Designing a small helical binder for a sulfur transferase

How does a protein grip a surface that is mostly acidic and offers only a few greasy side chains? Carboxylates invite positive partners but are costly to bury, so a binder has to balance charge pairing against close packing. That is the problem posed by this site on a TIGR01244 family sulfur transferase from Marinomonas.

The target sequence is: MLRKIITDNYSVSEQISLDDVDTLAKSGVTLIICNRPDGEEEGQLPFADIAAYAKEKDIRAEHIPFVGGQMAESDVEAFKAAIQNAKNIHAYCRTGNRSGQIWQAAQ

The starting binder, 90 residues long, is: GGEGEEEEEEEFRRLRRLLIRIVRRFFKRLIAKRKNDPEAVKAFSRLEKRFVRKLNEAKSTEELRRVMREWQRSLYRLVKKFKRREKESQ

Predicted starting complex, target first:
């Protein structure tokens, strides 16, 4: 996992594995947000499986997917609601770029 | 033996069941997507059986993690192999 720290409270990465969820848990992440639609790539681990595993680690998981270049106001509003009062948040998509863009849009 | 060990054993068994479900569902979707490619179906089916067996044989949470790391690497290589073949046939 190539984790990029955006702020003390927010980091982004490319597509995560279940092993990456373990790493995020050890670092104190309490919320994982997926900005990647399911099925973008063959072999992609779907959000439901990430969420099920995250739950075993007491990590909340939210799916706020959008296609690159097609971020809607409703995506930003969902993201704002998801991060409200959350601490140590990690978001991912294919490369991390969408997750960085939606953070910027939500500020 | 005590309460702590029993809870860890229950957590281990719960986690193992979850991982087996994830692996099985993942390969079911992958095989369905490639249903018209018998070589791919065979290869993914063999990989699924191998990793379900490895998960069933694991004896600790750390072994489960090692198996899943190996699974990720093996899956990535196999998906790339069949992606290349698909492009070469175009």
């Amino acid at each position: 996992m190539l984790r990029k720290i955006i702020t003390d409270n927010y980091s982004v990465s490319e597509q995560i594995s279940l092993d990456d969820v373990d790493t995020l848990a050890k670092s104190g992440v309490t919320l994982i947000i997926c900005n990647r639609p399911d099925g973008e790539e063959e072999g992609q681990l779907p959000f439901a499986d990430i969420a099920a595993y995250a739950k075993e680690k007491d990590i909340r998981a939210e799916h706020i997917p959008f296609v690159g270049g097609q971020m809607a106001e409703s995506d930003v509003e969902a993201f704002k609601a998801a991060i409200q009062n959350a601490k140590n948040i990690h978001a991912y998509c294919r490369t991390g770029n969408r997750s960085g863009q939606i953070w910027q849009a939500a500020q | 033996g005590g309460e702590g060990e029993e809870e860890e054993e229950e957590e281990f068994r719960r986690l193992r069941r979850l991982l087996i479900r994830i692996v099985r569902r993942f390969f079911k979707r992958l095989i369905a997507k490639r249903k018209n490619d018998p070589e791919a179906v065979k290869a993914f089916s063999r990989l699924e059986k191998r990793f379900v067996r490895k998960l069933n044989e694991a004896k600790s949470t750390e072994e489960l993690r090692r198996v899943m790391r190996e699974w990720q690497r093996s899956l990535y290589r196999l998906v790339k192999k069949f992606k290349r073949r698909e492009k070469e046939s175009q």

All structures and outcomes here come from computation, so every statement about binding is a prediction and none is a measurement.

The binder's first helix runs past target E56, Y53, A52 and D49 to the loop containing E42 and G43. Its third helix meets target S17, D19, D22 and E42. Every substitution is in the binder, and each trial is made on the running best, initially the starting design, and compared with it.

The first trial combines E11Q, K28E and R29M. Binder E11 and K28 have no steady partners, while R29 lies against target P46 and pairs with D49. Do these substitutions strengthen or weaken the predicted complex? They weaken it. Q11 gains a hydrogen bond to the backbone of target E56, but neither E28 nor M29 holds a contact. The lost salt bridge and added negative charge are plausible causes.

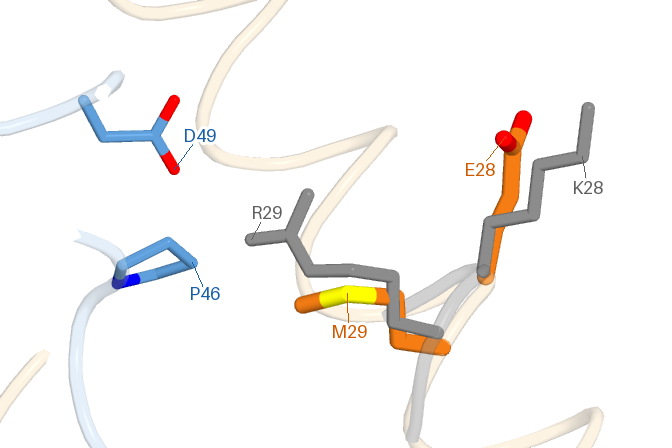
R29M and K28E near target P46 and D49, with old side chains gray, new ones orange and target residues blue. Dashes in these pictures mark polar contacts in a single prediction; some don't hold up in repeat predictions, and the text doesn't count them.

Next come L18K, R25L and F26L. Binder L18 rests on target A52 and Y53, R25 pairs with D49, and F26 covers the loop from G43 to P46. Which way does predicted affinity move? Sharply downward. The variant cannot be placed reliably, so its contacts are unknown. Putting a charge on a nonpolar patch while removing a salt bridge may be to blame.

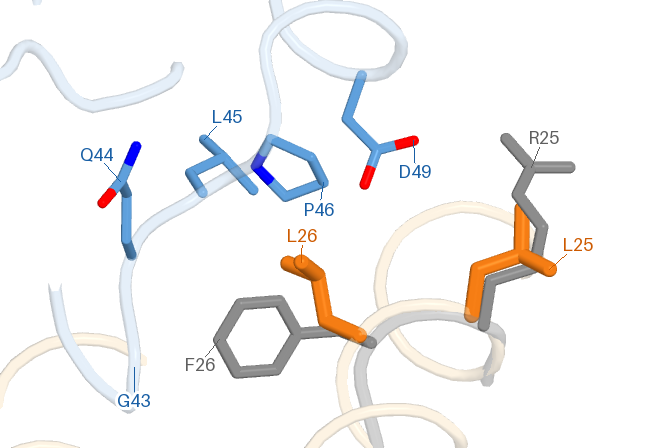
F26L and R25L, overlaid on the earlier pose, with target G43 to P46 and D49.

Now take E11Q, L30S and V79I. Binder E11 has no steady partner, and L30 and V79 both lean on target E42. Does this set reduce predicted binding? No, it increases it, and the variant becomes the running best. Q11 bonds to the backbone of target E56 and I79 keeps the E42 contact, although S30 only grazes E42 and binder F26 loses Q44 and P46. Shedding a negative charge near an acidic surface may help, but no single substitution can claim the gain.

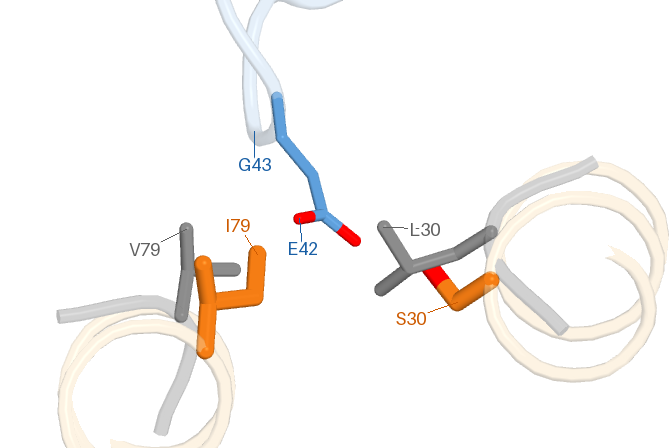
V79I and L30S beside target E42 and G43.

Consider L15M, R65A and I79K. Binder L15 touches target Y53 and E56, R65 pairs with D22 while sitting near the like charge of K57, and I79 meets E42. Is this bad news for predicted binding? Yes, it suffers badly. M15 keeps both contacts, but A65 has none and K79 merely brushes E42 and G43. The loss probably arises at 65 and 79, and a lysine placed near a glutamate does not necessarily pair with it.

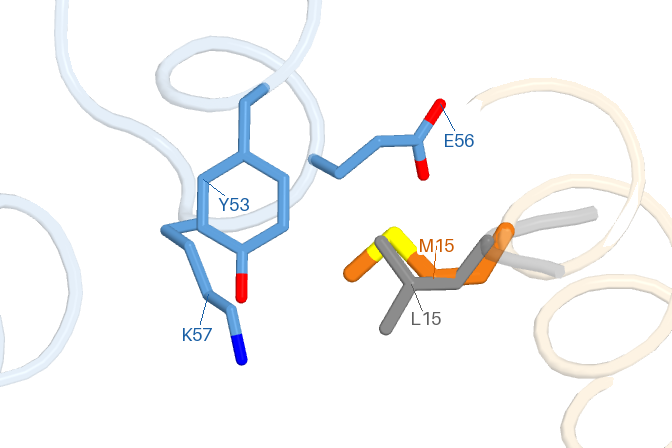
L15M with target Y53, E56 and K57.

The next trial makes L18H, K33M and Q72A. Binder L18 sits on target A52 and Y53, while K33 and Q72 lightly touch E42 and S17, respectively. Is the modeled complex stronger or weaker? Much weaker, with no dependable placement. Since leucine has the firmest contacts of the three, its replacement by a more polar ring is the leading suspect.

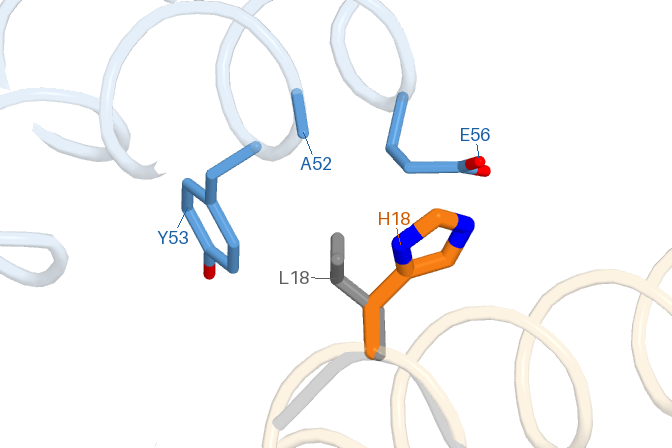
L18H, overlaid on the earlier pose, with target A52, Y53 and E56.

Then come F26K, M68F and I79H. Binder F26 lies on target G43, M68 grazes target L18, and I79 leans on E42. Where does predicted affinity go? Far down. No trustworthy pose emerges, so contacts cannot explain the result, though the new rings at 68 and 79 may fit poorly.

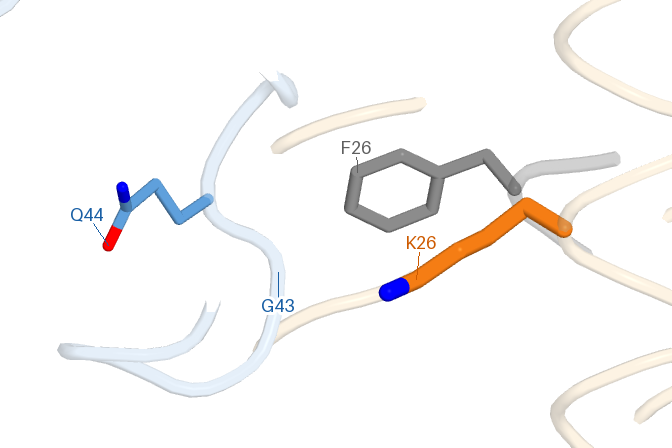
F26K beside target G43 and Q44.

Take R14K, L19Y and R69N together. Binder R14 and R69 each rest against and pair with an acid, target E56 and D19 respectively, and L19 touches Y53. Do these substitutions reduce predicted binding? Yes, greatly. The pose shifts, with binder Y19 leaving Y53 to touch target L18 and hydrogen bond to D19. K14 keeps its salt bridge and binder R65 gains one to D19, but N69 has no partner. The new bonds apparently cannot make up for the original packing and the arginine at 69.

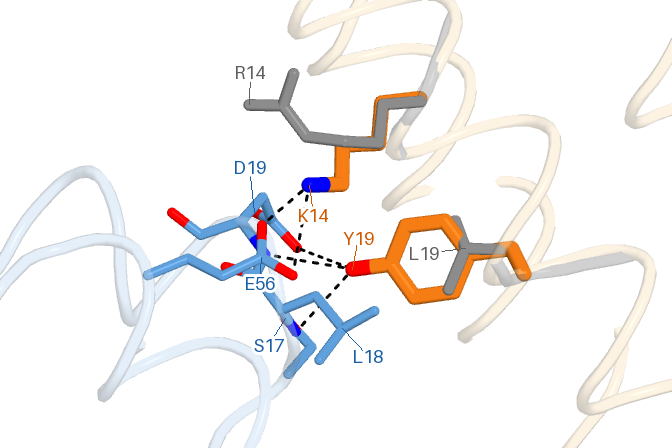
L19Y and R14K, with the old binder overlaid on the new pose, near target S17, L18, D19 and E56.

Another set is R14K, K33L and R65Q. Binder R14 pairs with target E56, K33 skims E42, and R65 pairs with D22 near K57. Should we expect binding to suffer? No, the prediction is about unchanged, and the running best stays. K14 preserves the E56 contacts, L33 settles against E42, and Q65 hydrogen bonds to D22. Glutamine may offset the lost salt bridge by keeping a polar link without repelling K57.

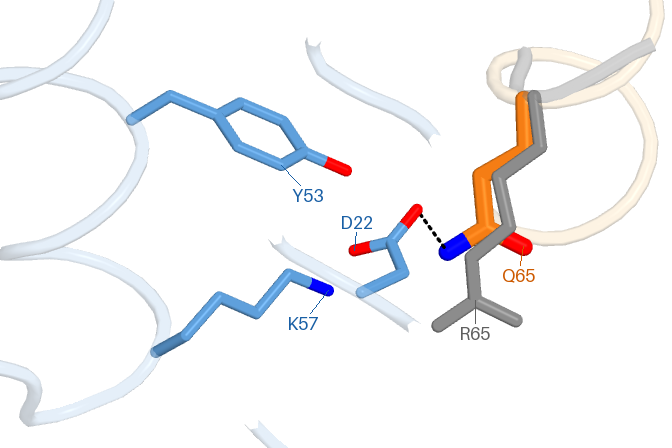
R65Q with target D22, Y53 and K57.

Now try R65V, Q72F and I79V. Binder R65 pairs with target D22, Q72 just reaches S17, and I79 contacts E42. Do they strengthen or weaken the predicted complex? They weaken it greatly, leaving the pose uncertain. Valine at 65, like alanine, cannot hydrogen bond to D22 through its side chain, and a bulky ring at 72 may add to the cost.

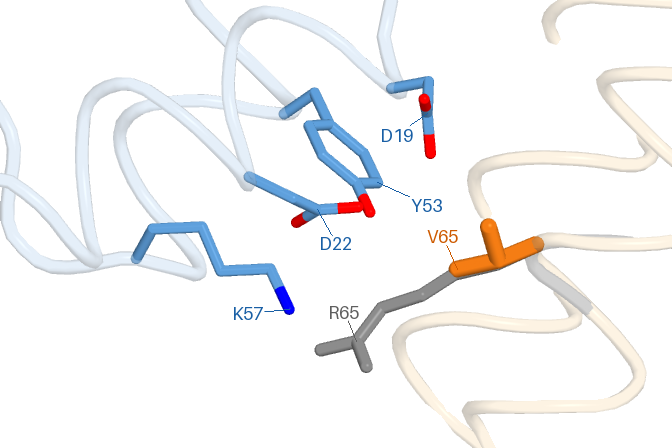
R65V, overlaid on the earlier pose, with target D19, D22, Y53 and K57.

Next are L19T, R29A and R34L. Binder L19 touches target Y53, R29 now only brushes P46 and D49, and R34 pairs with E42. In which direction does modeled affinity move? Steeply downward. T19 loses Y53 and only grazes target L18, while A29 and L34 hold nothing. Binder K33 takes over the E42 salt bridge, but this and other new contacts seem too little to replace the nonpolar contact and two positive charges.

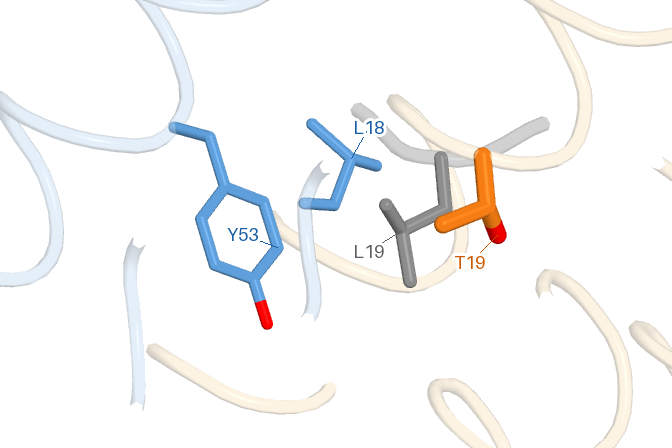
L19T with target L18 and Y53.

The following trial joins L18T, R25E and K33A. Binder L18 covers target A52 and Y53, R25 pairs with D49, and K33 lightly meets E42. Is predicted binding reduced? Yes, severely, and no reliable pose is found. Glutamate at 25 would face another acid, and threonine would cover less of the nonpolar patch, so either could be responsible.

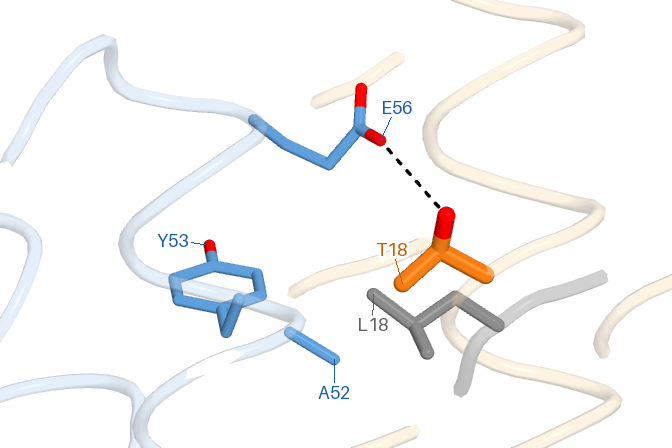
L18T with target A52, Y53 and E56.

Turn to L15N, I22K and S30K. Binder L15 lies against target Y53 and E56, I22 against D49, and S30 at the edge of E42. Is this bad news for the predicted interaction? Yes, very bad, and the binder's position becomes unclear. Although lysines might seem suited to these acids, the set removes two hydrophobic side chains from the contact face, which probably matters more.

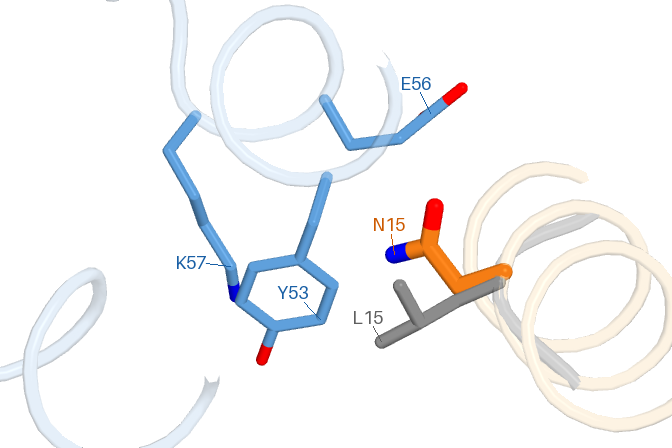
L15N, overlaid on the earlier pose, with target Y53, E56 and K57.

Now consider L18F, F26N and K83G. Binder L18 touches target A52 and Y53, F26 touches G43, and K83 has no steady partner. Does the computed complex grow stronger or weaker? Far weaker. F18 keeps both contacts and adds D49, while N26 and G83 only skim G43 and E42. Binder R14 and L15 lose their packing against target E56, and binder L19 loses Y53, suggesting that the larger ring props the helix away.

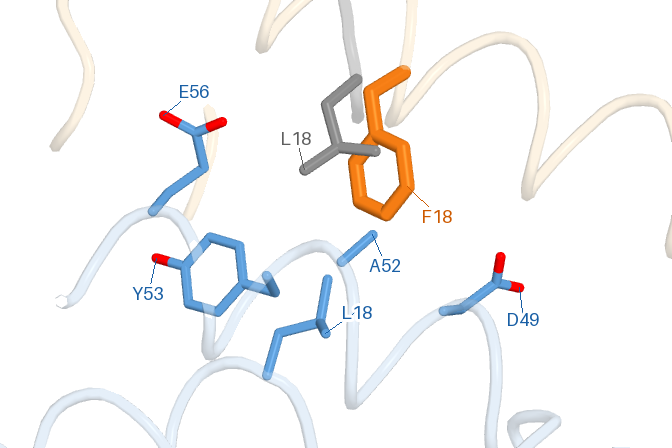
L18F among target L18, D49, A52, Y53 and E56.

Another trial makes L19F, R25K and I79V. Binder L19 meets target Y53, R25 pairs with D49, and I79 rests on E42. Which way does predicted affinity go? Downward. All three contacts survive, and F19 also reaches target L18, so the contacts do not explain the loss.

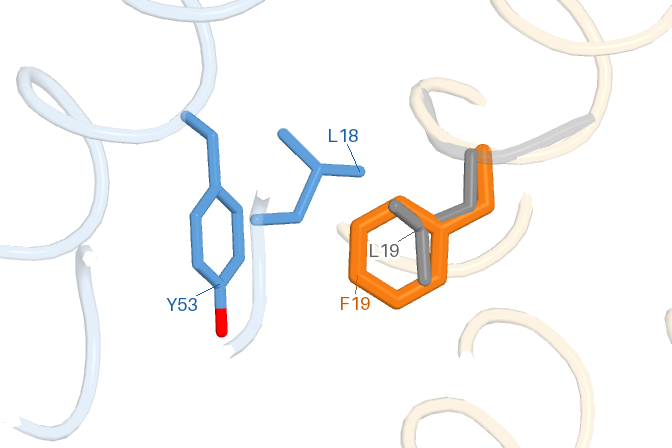
L19F with target L18 and Y53.

Take L19Y, F26Q and R69M. Binder L19 touches target Y53, F26 lies on G43, and R69 pairs with D19. Do they lower predicted binding? Yes, by a wide margin, with no credible pose. As before, tyrosine at 19 accompanies the loss of R69, so their effects cannot be separated.

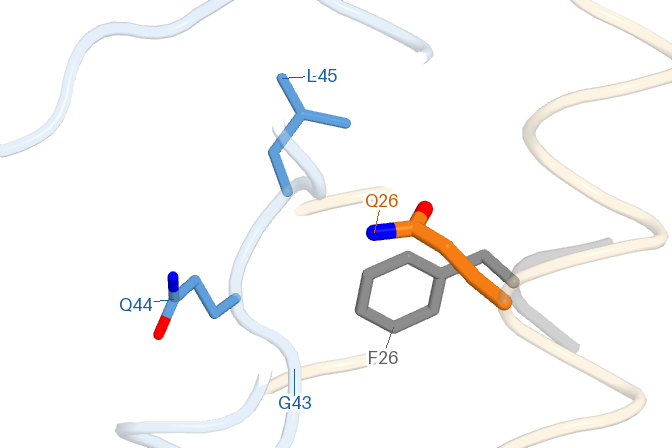
F26Q beside target G43, Q44 and L45.

Now combine L19I, F26Q and I79L. Binder L19, F26 and I79 rest against target Y53, G43 and E42, respectively. Is this bad news for predicted binding? No, binding is expected to rise, and this variant becomes the running best. I19 and L79 keep their partners, while Q26 both touches G43 and hydrogen bonds to its backbone. Elsewhere, binder L15, I22 and K33 gain packing against target K57, L18 and E42, respectively. Since F26Q also appears in the previous trial, its value probably depends on the accompanying residues.

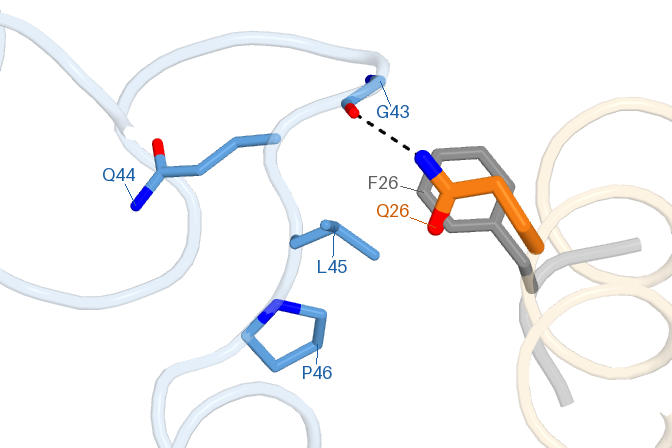
F26Q with target G43, Q44, L45 and P46.

That design is the best overall, with a confidently modeled interface and better predicted binding than the start. It carries E11Q, L19I, F26Q, L30S and V79L.

Its sequence is: GGEGEEEEEEQFRRLRRLIIRIVRRQFKRSIAKRKNDPEAVKAFSRLEKRFVRKLNEAKSTEELRRVMREWQRSLYRLLKKFKRREKESQ

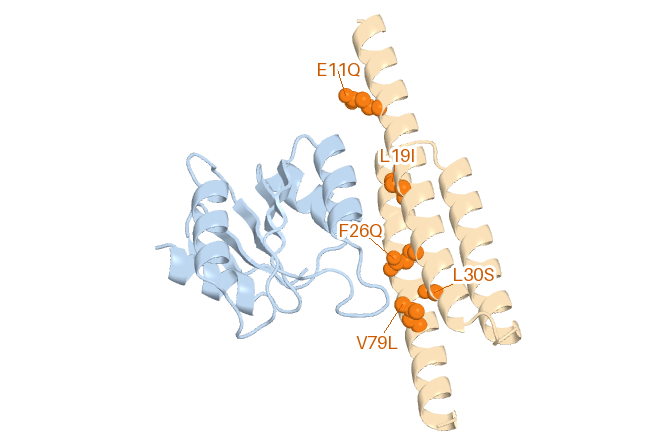
The final complex, with the target pale blue, the binder pale orange and side chains that differ from the start as orange spheres.

What does this target want from a binder? The predictions favor medium-sized aliphatic side chains around target Y53, A52 and L18, supplied by binder L15, L18, I19, I22 and M68. Around these they favor positive residues facing the acids: binder R14 at target E56, R25 at D49, K33 and R34 at E42, and R65 and R69 at D22 and D19. Lysine at 14 and glutamine at 65 appear tolerable. Binder Q26 and Q72 offer hydrogen bonds to target G43 and S17, binder R29 rests on P46, and leucine or isoleucine at 79 suits the nonpolar stem of target E42.

The predictions argue against polar or aromatic replacements at binder 18 and 19, small nonpolar residues at 65, and giving up the charges at 25 and 69. Because every trial changes several residues at once, these preferences are inferences from combinations.